Fitting a helical minibinder to CheD

A site built largely from loops asks a binder to satisfy exposed backbone groups while also accommodating greasy and charged side chains. That was the problem posed here to a 63-residue minibinder by CheD, a probable chemoreceptor glutamine deamidase. All structures were predicted, and every binding outcome came from scoring their interfaces rather than from measurement.

Target sequence: MKVKKIGMADLGALKAPGILTTLGLGSCVGIALYDTVNQIAGLAHIMLPSSKEIRNNKNKAKFADTAIDILVDEMIKLGAKKNNIRAKIAGGSQMFSFNIKNDILKIGERNVEATKKKLRDLNIEIVAEDTGGNYGRTIELDAKDGSLCVKTIGHGSKVI

Starting binder: MSYREEIERFTKQVRRLKRQLREMERSGKYSEEDLAILRGLIDEFKGQRQIAREYLAIEEANQ

Modelled complex:
């Protein structure tokens, strides 16, 4: 069985059989896309909500507003059909104690909202979500059936 | 808060999480999956620190 590890600010896709995994989702969001008919999975690990907020935005996989476009294109290259793609998302934790009025400290919330907005703009339905909280997550997307396993320290795992 | 202060905060958090990782490793009470999650979080804070450094460099170049 193939396991493809997706790093921070990166993305990838594969056709069944195989698993896509990414580690250490704090304020970052894991975006799991799945074509249920063709069994093609895609995973992106985004760090920031918008490519427009940073001049050095060469790495388009870092941002919610650009990563999803690239990931969908990679899935289509493998034979996916856009209308079959459904999404599951995880992450977007608040990992800092709040200090007053610093937008950087709200990145988790902003990443989730930007991800939802982009998926909505693309007409991609979100069918499951495990976002927020104040803890880290690891996720594994199984291309066999699109199941997303979410793991947290000391709490085991659940499938969404 | 200035970008210099944000860089210092992220550096402090990276240092704290590295200490926590060493303690968890030494204790023997945590799975490799638990340790991997913590290592990923350390990498995330390093990434966010690098973004703050990029903003600081832009700000200083414009002076």
């Amino acid at each position: 069985m193939k396991v493809k590890k997706i790093g921070m600010a990166d993305l990838g896709a594969l056709k069944a059989p195989g698993i896509l995994t990414t580690l250490g989702l704090g304020s970052c969001v894991g975006i799991a896309l799945y074509d249920t008919v063709n069994q093609i999975a895609g995973l992106a690990h985004i760090m920031l909500p918008s490519s427009k907020e940073i001049r050095n935005n060469k790495n388009k996989a870092k941002f919610a507003d650009t990563a999803i476009d690239i990931l969908v294109d990679e899935m289509i290259k493998l034979g996916a059909k856009k209308n079959n793609i459904r999404a599951k998302i995880a992450g977007g934790s608040q990992m800092f104690s709040f200090n007053i009025k610093n937008d950087i400290l709200k990145i988790g919330e902003r990443n989730v909202e930007a991800t939802k907005k982009k998926l909505r703009d693309l007409n991609i339905e979100i069918v499951a979500e495990d976002t927020g909280g104040n803890y880290g997550r690891t996720i594994e997307l199984d291309a066999k059936d699109g199941s997303l396993c979410v793991k947290t320290i000391g709490h085991g795992s659940k499938v969404i | 808060m200035s970008y210099r202060e944000e860089i210092e905060r992220f550096t402090k958090q990276v240092r704290r999480l590295k200490r926590q990782l060493r303690e968890m490793e030494r204790s023997g009470k945590y799975s490799e999956e638990d340790l991997a999650i913590l290592r990923g979080l350390i990498d995330e804070f390093k990434g966010q620190r690098q973004i703050a450094r990029e903003y600081l460099a832009i700000e200083e170049a414009n002076q």

Each variant was made from the best design so far and compared with it, and its substitutions were kept only if it ranked higher. Target residues are marked "target" or "CheD"; all others belong to the binder.

Variant 1. Y55E, in helix 2, made the modelled interaction much stronger. The tyrosine had rested against target I54. Glutamate kept that contact, formed a salt bridge with target R55 and hydrogen-bonded to the backbone of target R55 and N56. A carboxylate probably suited this loop because it could pair with both a positive charge and backbone amides. Y55E was carried forward.

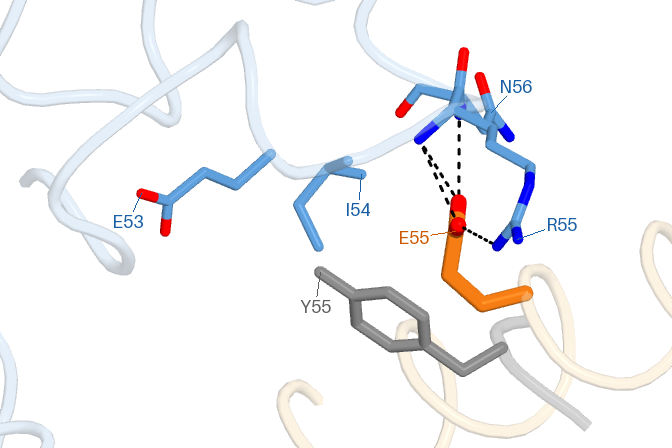
Y55E beside target I54, R55 and N56, with the old side chain in gray, the new one in orange and target residues in blue. Only one of the repeated predictions is pictured each time, with dashes for its possible hydrogen bonds; the description keeps to bonds found in a majority of the models.

Variant 2. Q13Y with G40H ranked far lower. In helix 1, tyrosine lay against target F96, as glutamine had. In helix 2, G40 had only grazed target L23 and G24, whereas histidine pressed on target L23, and neighboring I37 and E44 each lost some packing. The ring may have crowded a close approach, though neither substitution was tested alone.

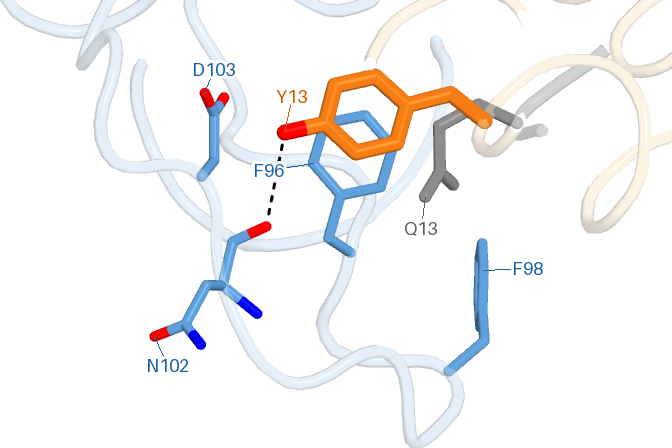
Q13Y with target F96, F98 and N102.

Variant 3. With D34N and L41F, the design was far less likely to bind, by the model. D34 had hydrogen-bonded to the backbone of target G154, and L41 had nestled among target G24, M95 and G136. The variant could not be placed reliably, so a weaker hydrogen-bond acceptor and an oversized ring remained only possible explanations.

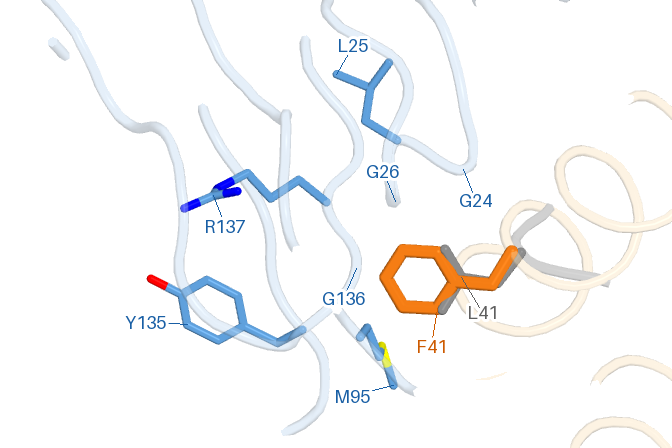
L41F laid onto the earlier design's pose, near target G24, M95 and G136.

Variant 4. E6D plus E55D was far inferior by the score. Both substitutions kept the charge but shortened the side chain. Position 6 moved from target L105 to target I104. D55 retained the salt bridge and backbone hydrogen bond with CheD R55 but lost CheD I54 and N56, while E59 lost its own salt bridge to CheD R55. Reach seemed to matter as well as charge, at one or both positions.

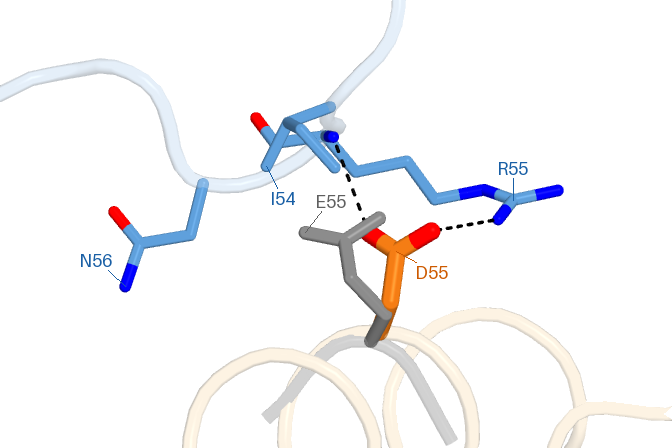
E55D beside target I54, R55 and N56.

Variant 5. The combination of D34E and A36V was predicted to bind much worse. D34 had met target I153 and G154, and A36 had sat against target L23. No dependable arrangement emerged for the new complex. Both side chains grew, so either may have exceeded the space available.

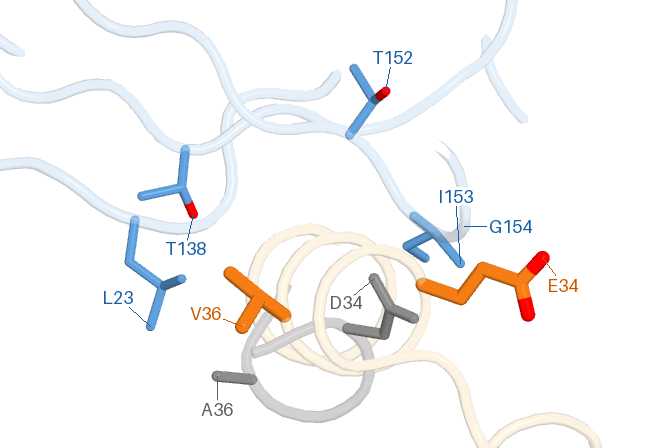
D34E and A36V laid onto the earlier design's pose, with target L23, I153 and G154.

Variant 6. After E44A and I58V, the modelled interaction became far weaker. E44 had hydrogen-bonded to the backbone of target G26 and S27 and to that serine's side chain, while I58 had leaned on target R55. The variant's placement was too uncertain to give contacts. An alanine side chain cannot form hydrogen bonds, which made E44A the likelier cause, although it was not isolated.

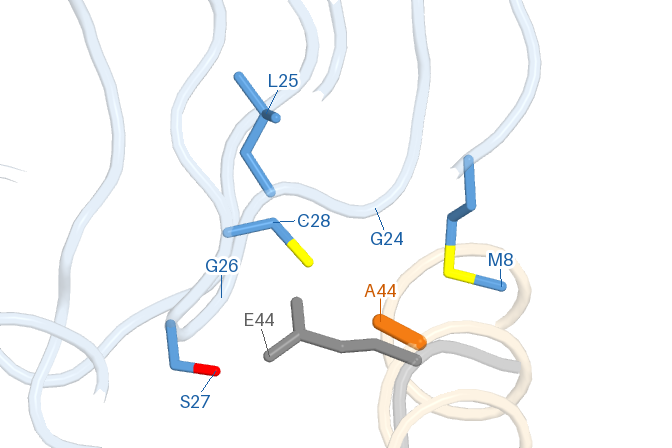
E44A with target M8, G26, S27 and C28.

Variant 7. F10V and R16M, both in helix 1, ranked much lower. F10 had contacted target I107, and R16 had skimmed target F96. Neither replacement held a consistent contact, and E44 lost its packing against target S27. Valine was perhaps too short to supply the hydrophobic contact that the ring had provided.

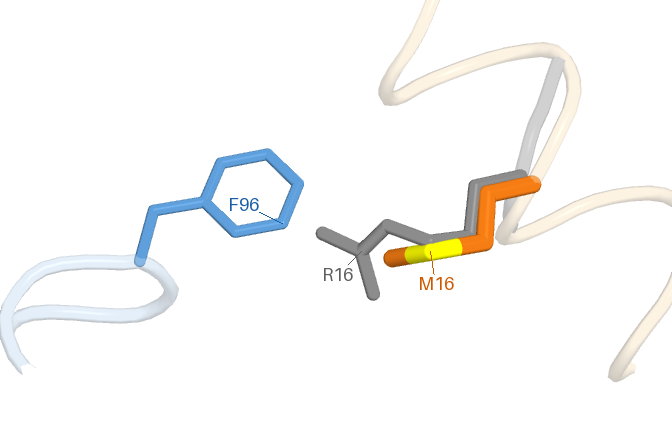
R16M near target F96.

Variant 8. R9V alone left predicted binding about the same. Arginine had lain against target F98, and valine met target F96 instead. E6 and F10 gained contact with target I104, while M1 lost target L105. These exchanges apparently balanced, and R9 was retained.

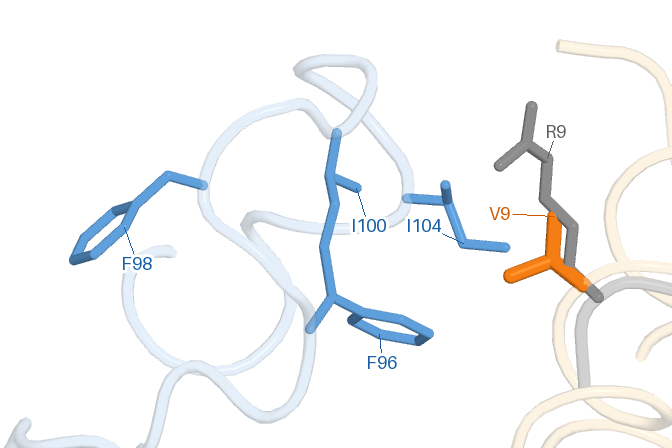
R9V with target F96, F98 and I104.

Variant 9. Paired with G40A, R9V was inferior by the score. V9 now only brushed target F98 and L105, alanine settled against target L23, and I37 lost target R137. Since R9V alone had been neutral, the comparison pointed to G40A. Like histidine earlier, even a methyl group may have kept the helix from seating closely.

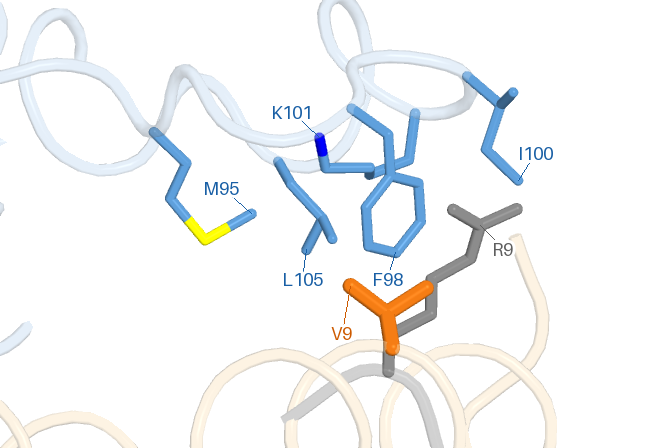
R9V with target M95, F98 and L105.

Variant 10. E33S together with I37Y made binding much less likely, by the model. Serine gave up the salt bridge to target K151. I37 had fitted against target G136, R137, T138, T152 and I153; tyrosine kept only the first and last of these and reached target M95. Y30, D34 and L41 also lost packing, suggesting a wider disturbance of this patch.

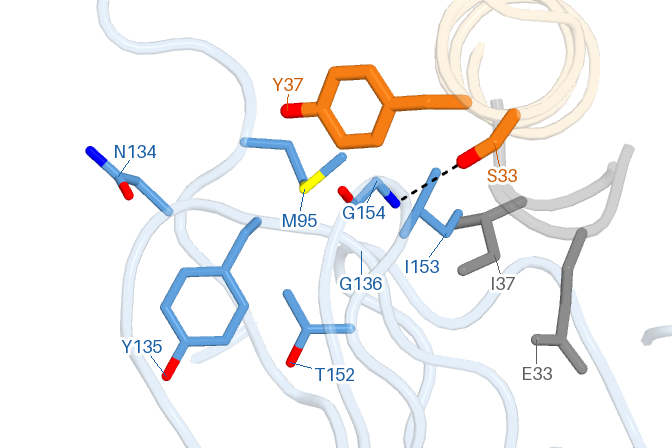
I37Y and E33S with target M95, G136, T152 and I153.

Variant 11. Q13V with I58T was predicted to bind worse. Position 13 switched from target F96 to target F98. Threonine kept the contact with target R55 and added a hydrogen bond to target N56, around which the bonds from E54 and E55 rearranged. The contacts did not clearly explain the decline.

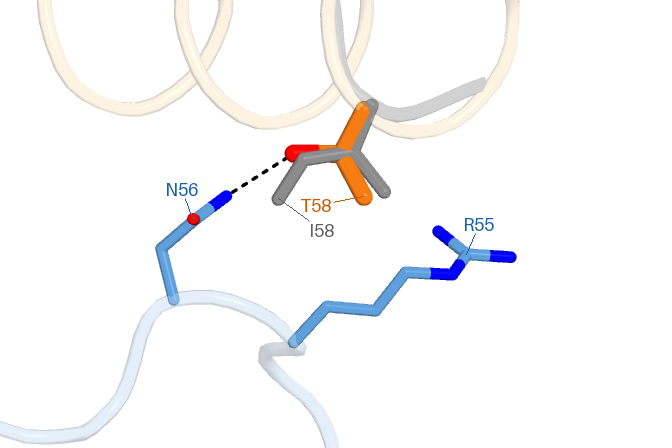
I58T beside target R55 and N56.

Variant 12. G47V and Q48E greatly weakened the modelled interaction. G47 had lain just within reach of target M8 and M47, and Q48 had hydrogen-bonded to the backbone of target M47. The prediction gave no trustworthy binding mode. Valine may have lacked room, or glutamate may have brought an unpaired charge to a site that had accepted a neutral amide.

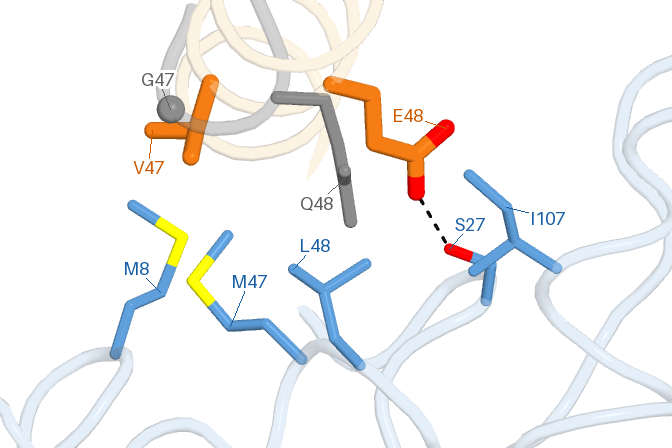
Q48E and G47V with target M8, S27, M47 and L48.

Variant 13. D43P was far inferior by the score. Both residues made only glancing contact with target M8. Elsewhere, L38 replaced Y30 against target I153, and E44 lost packing against target S27. Proline lacks the amide hydrogen needed within a helix, so it probably distorted helix 2 right beside E44.

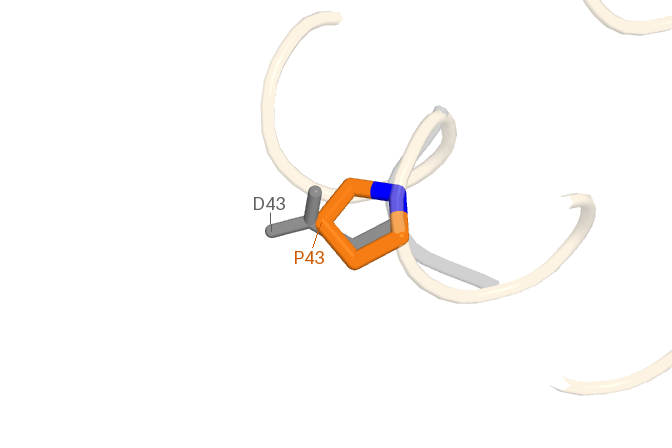
D43P, with no target residue near enough to be drawn.

Variant 14. L38Q with Q48Y ranked higher. Position 38 stayed at the fringe of target I153. Tyrosine preserved glutamine's packing and backbone hydrogen bond with target M47, and extended to target S27, L48 and I107. This broader contact plausibly outweighed the loss of I37's contact with target T152 and of E44's packing and side-chain bond with target S27. Neither substitution was isolated, and both joined Y55E in the best design so far.

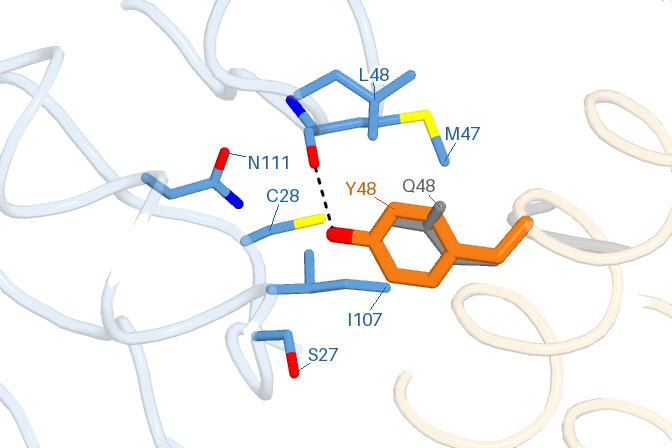
Q48Y with target S27, M47, L48 and I107.

Variant 15. E44H and N62Y left the design less likely to bind, by the model. E44 had hydrogen-bonded to the backbone of target G26, S27 and C28, whereas histidine bonded only to that of target S27. N62 had scarcely reached target R55, and tyrosine found no lasting partner. A carboxylate seemed the better match for this run of backbone groups, consistent with the variant containing E44A.

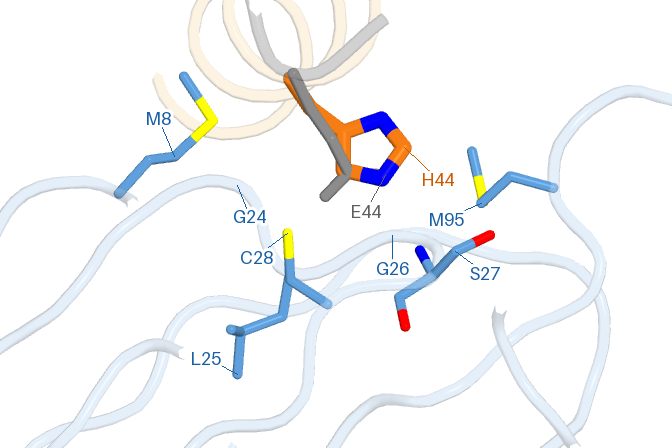
E44H with target G26, S27 and C28.

Variant 16. With Q13L and I51Y, the modelled interaction got weaker. Leucine traded a hydrogen bond to the backbone of target M95 for packing against target F96. At position 51, tyrosine kept target L48 and gained target I54, but lost target M47 and K62. Either exchange could have been responsible, and neither was kept.

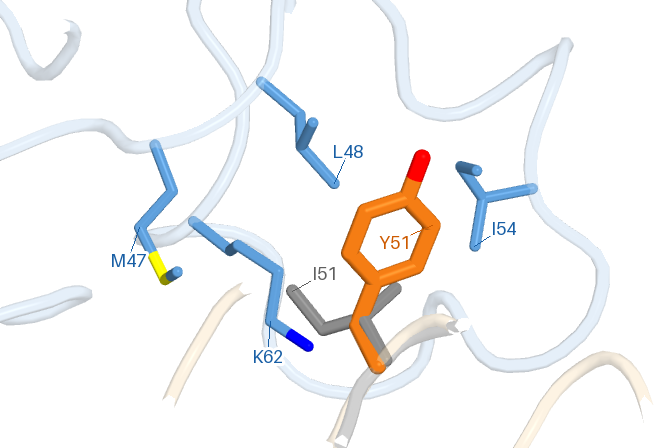
I51Y with target M47, L48, I54 and K62.

The best design overall was variant 14, which carried L38Q, Q48Y and Y55E. Its interface was predicted with confidence, and it ranked far higher than the start.

Final binder: MSYREEIERFTKQVRRLKRQLREMERSGKYSEEDLAIQRGLIDEFKGYRQIAREELAIEEANQ

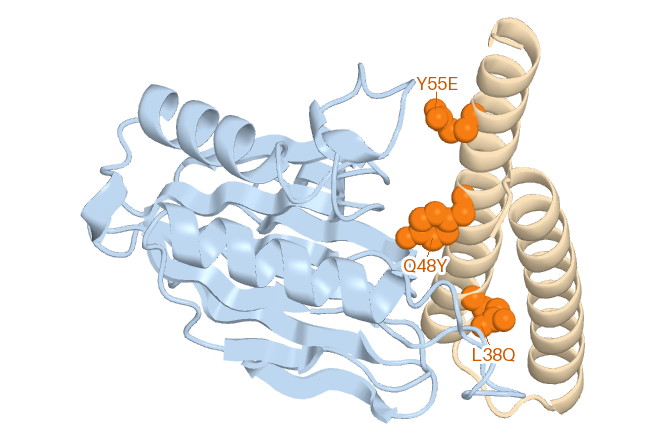
The whole final complex, with CheD in pale blue, the binder in pale orange and the side chains of L38Q, Q48Y and Y55E as orange spheres.

The predictions favored a binder whose second helix carried most of the interface, with acidic side chains of suitable length facing CheD's loops. Glutamate at 44 met the backbone of target G26 to C28, glutamate at 55 met that of target R55 and N56, and aspartate at 34 met that of target G154. The E55 salt bridge was absent from the final model, although its backbone bonds persisted. E33 paired with target K151.

Between these polar anchors, the predictions preferred aliphatic side chains at 37, 41, 51 and 58, and a tyrosine at 48 that could both pack and hydrogen-bond. Helix 1 added an aromatic ring at 10 and a polar amide at 13, while position 9 tolerated valine. The rankings argued against proline at 43, added bulk at 36, 40 or 47, aromatic rings at 37, 41 or 51, negative charge at 48, and shortening or replacing the glutamates at 44 and 55. Most of these preferences rested on paired substitutions; the firmest were for glutamate over tyrosine at 55 and against proline in the middle of helix 2.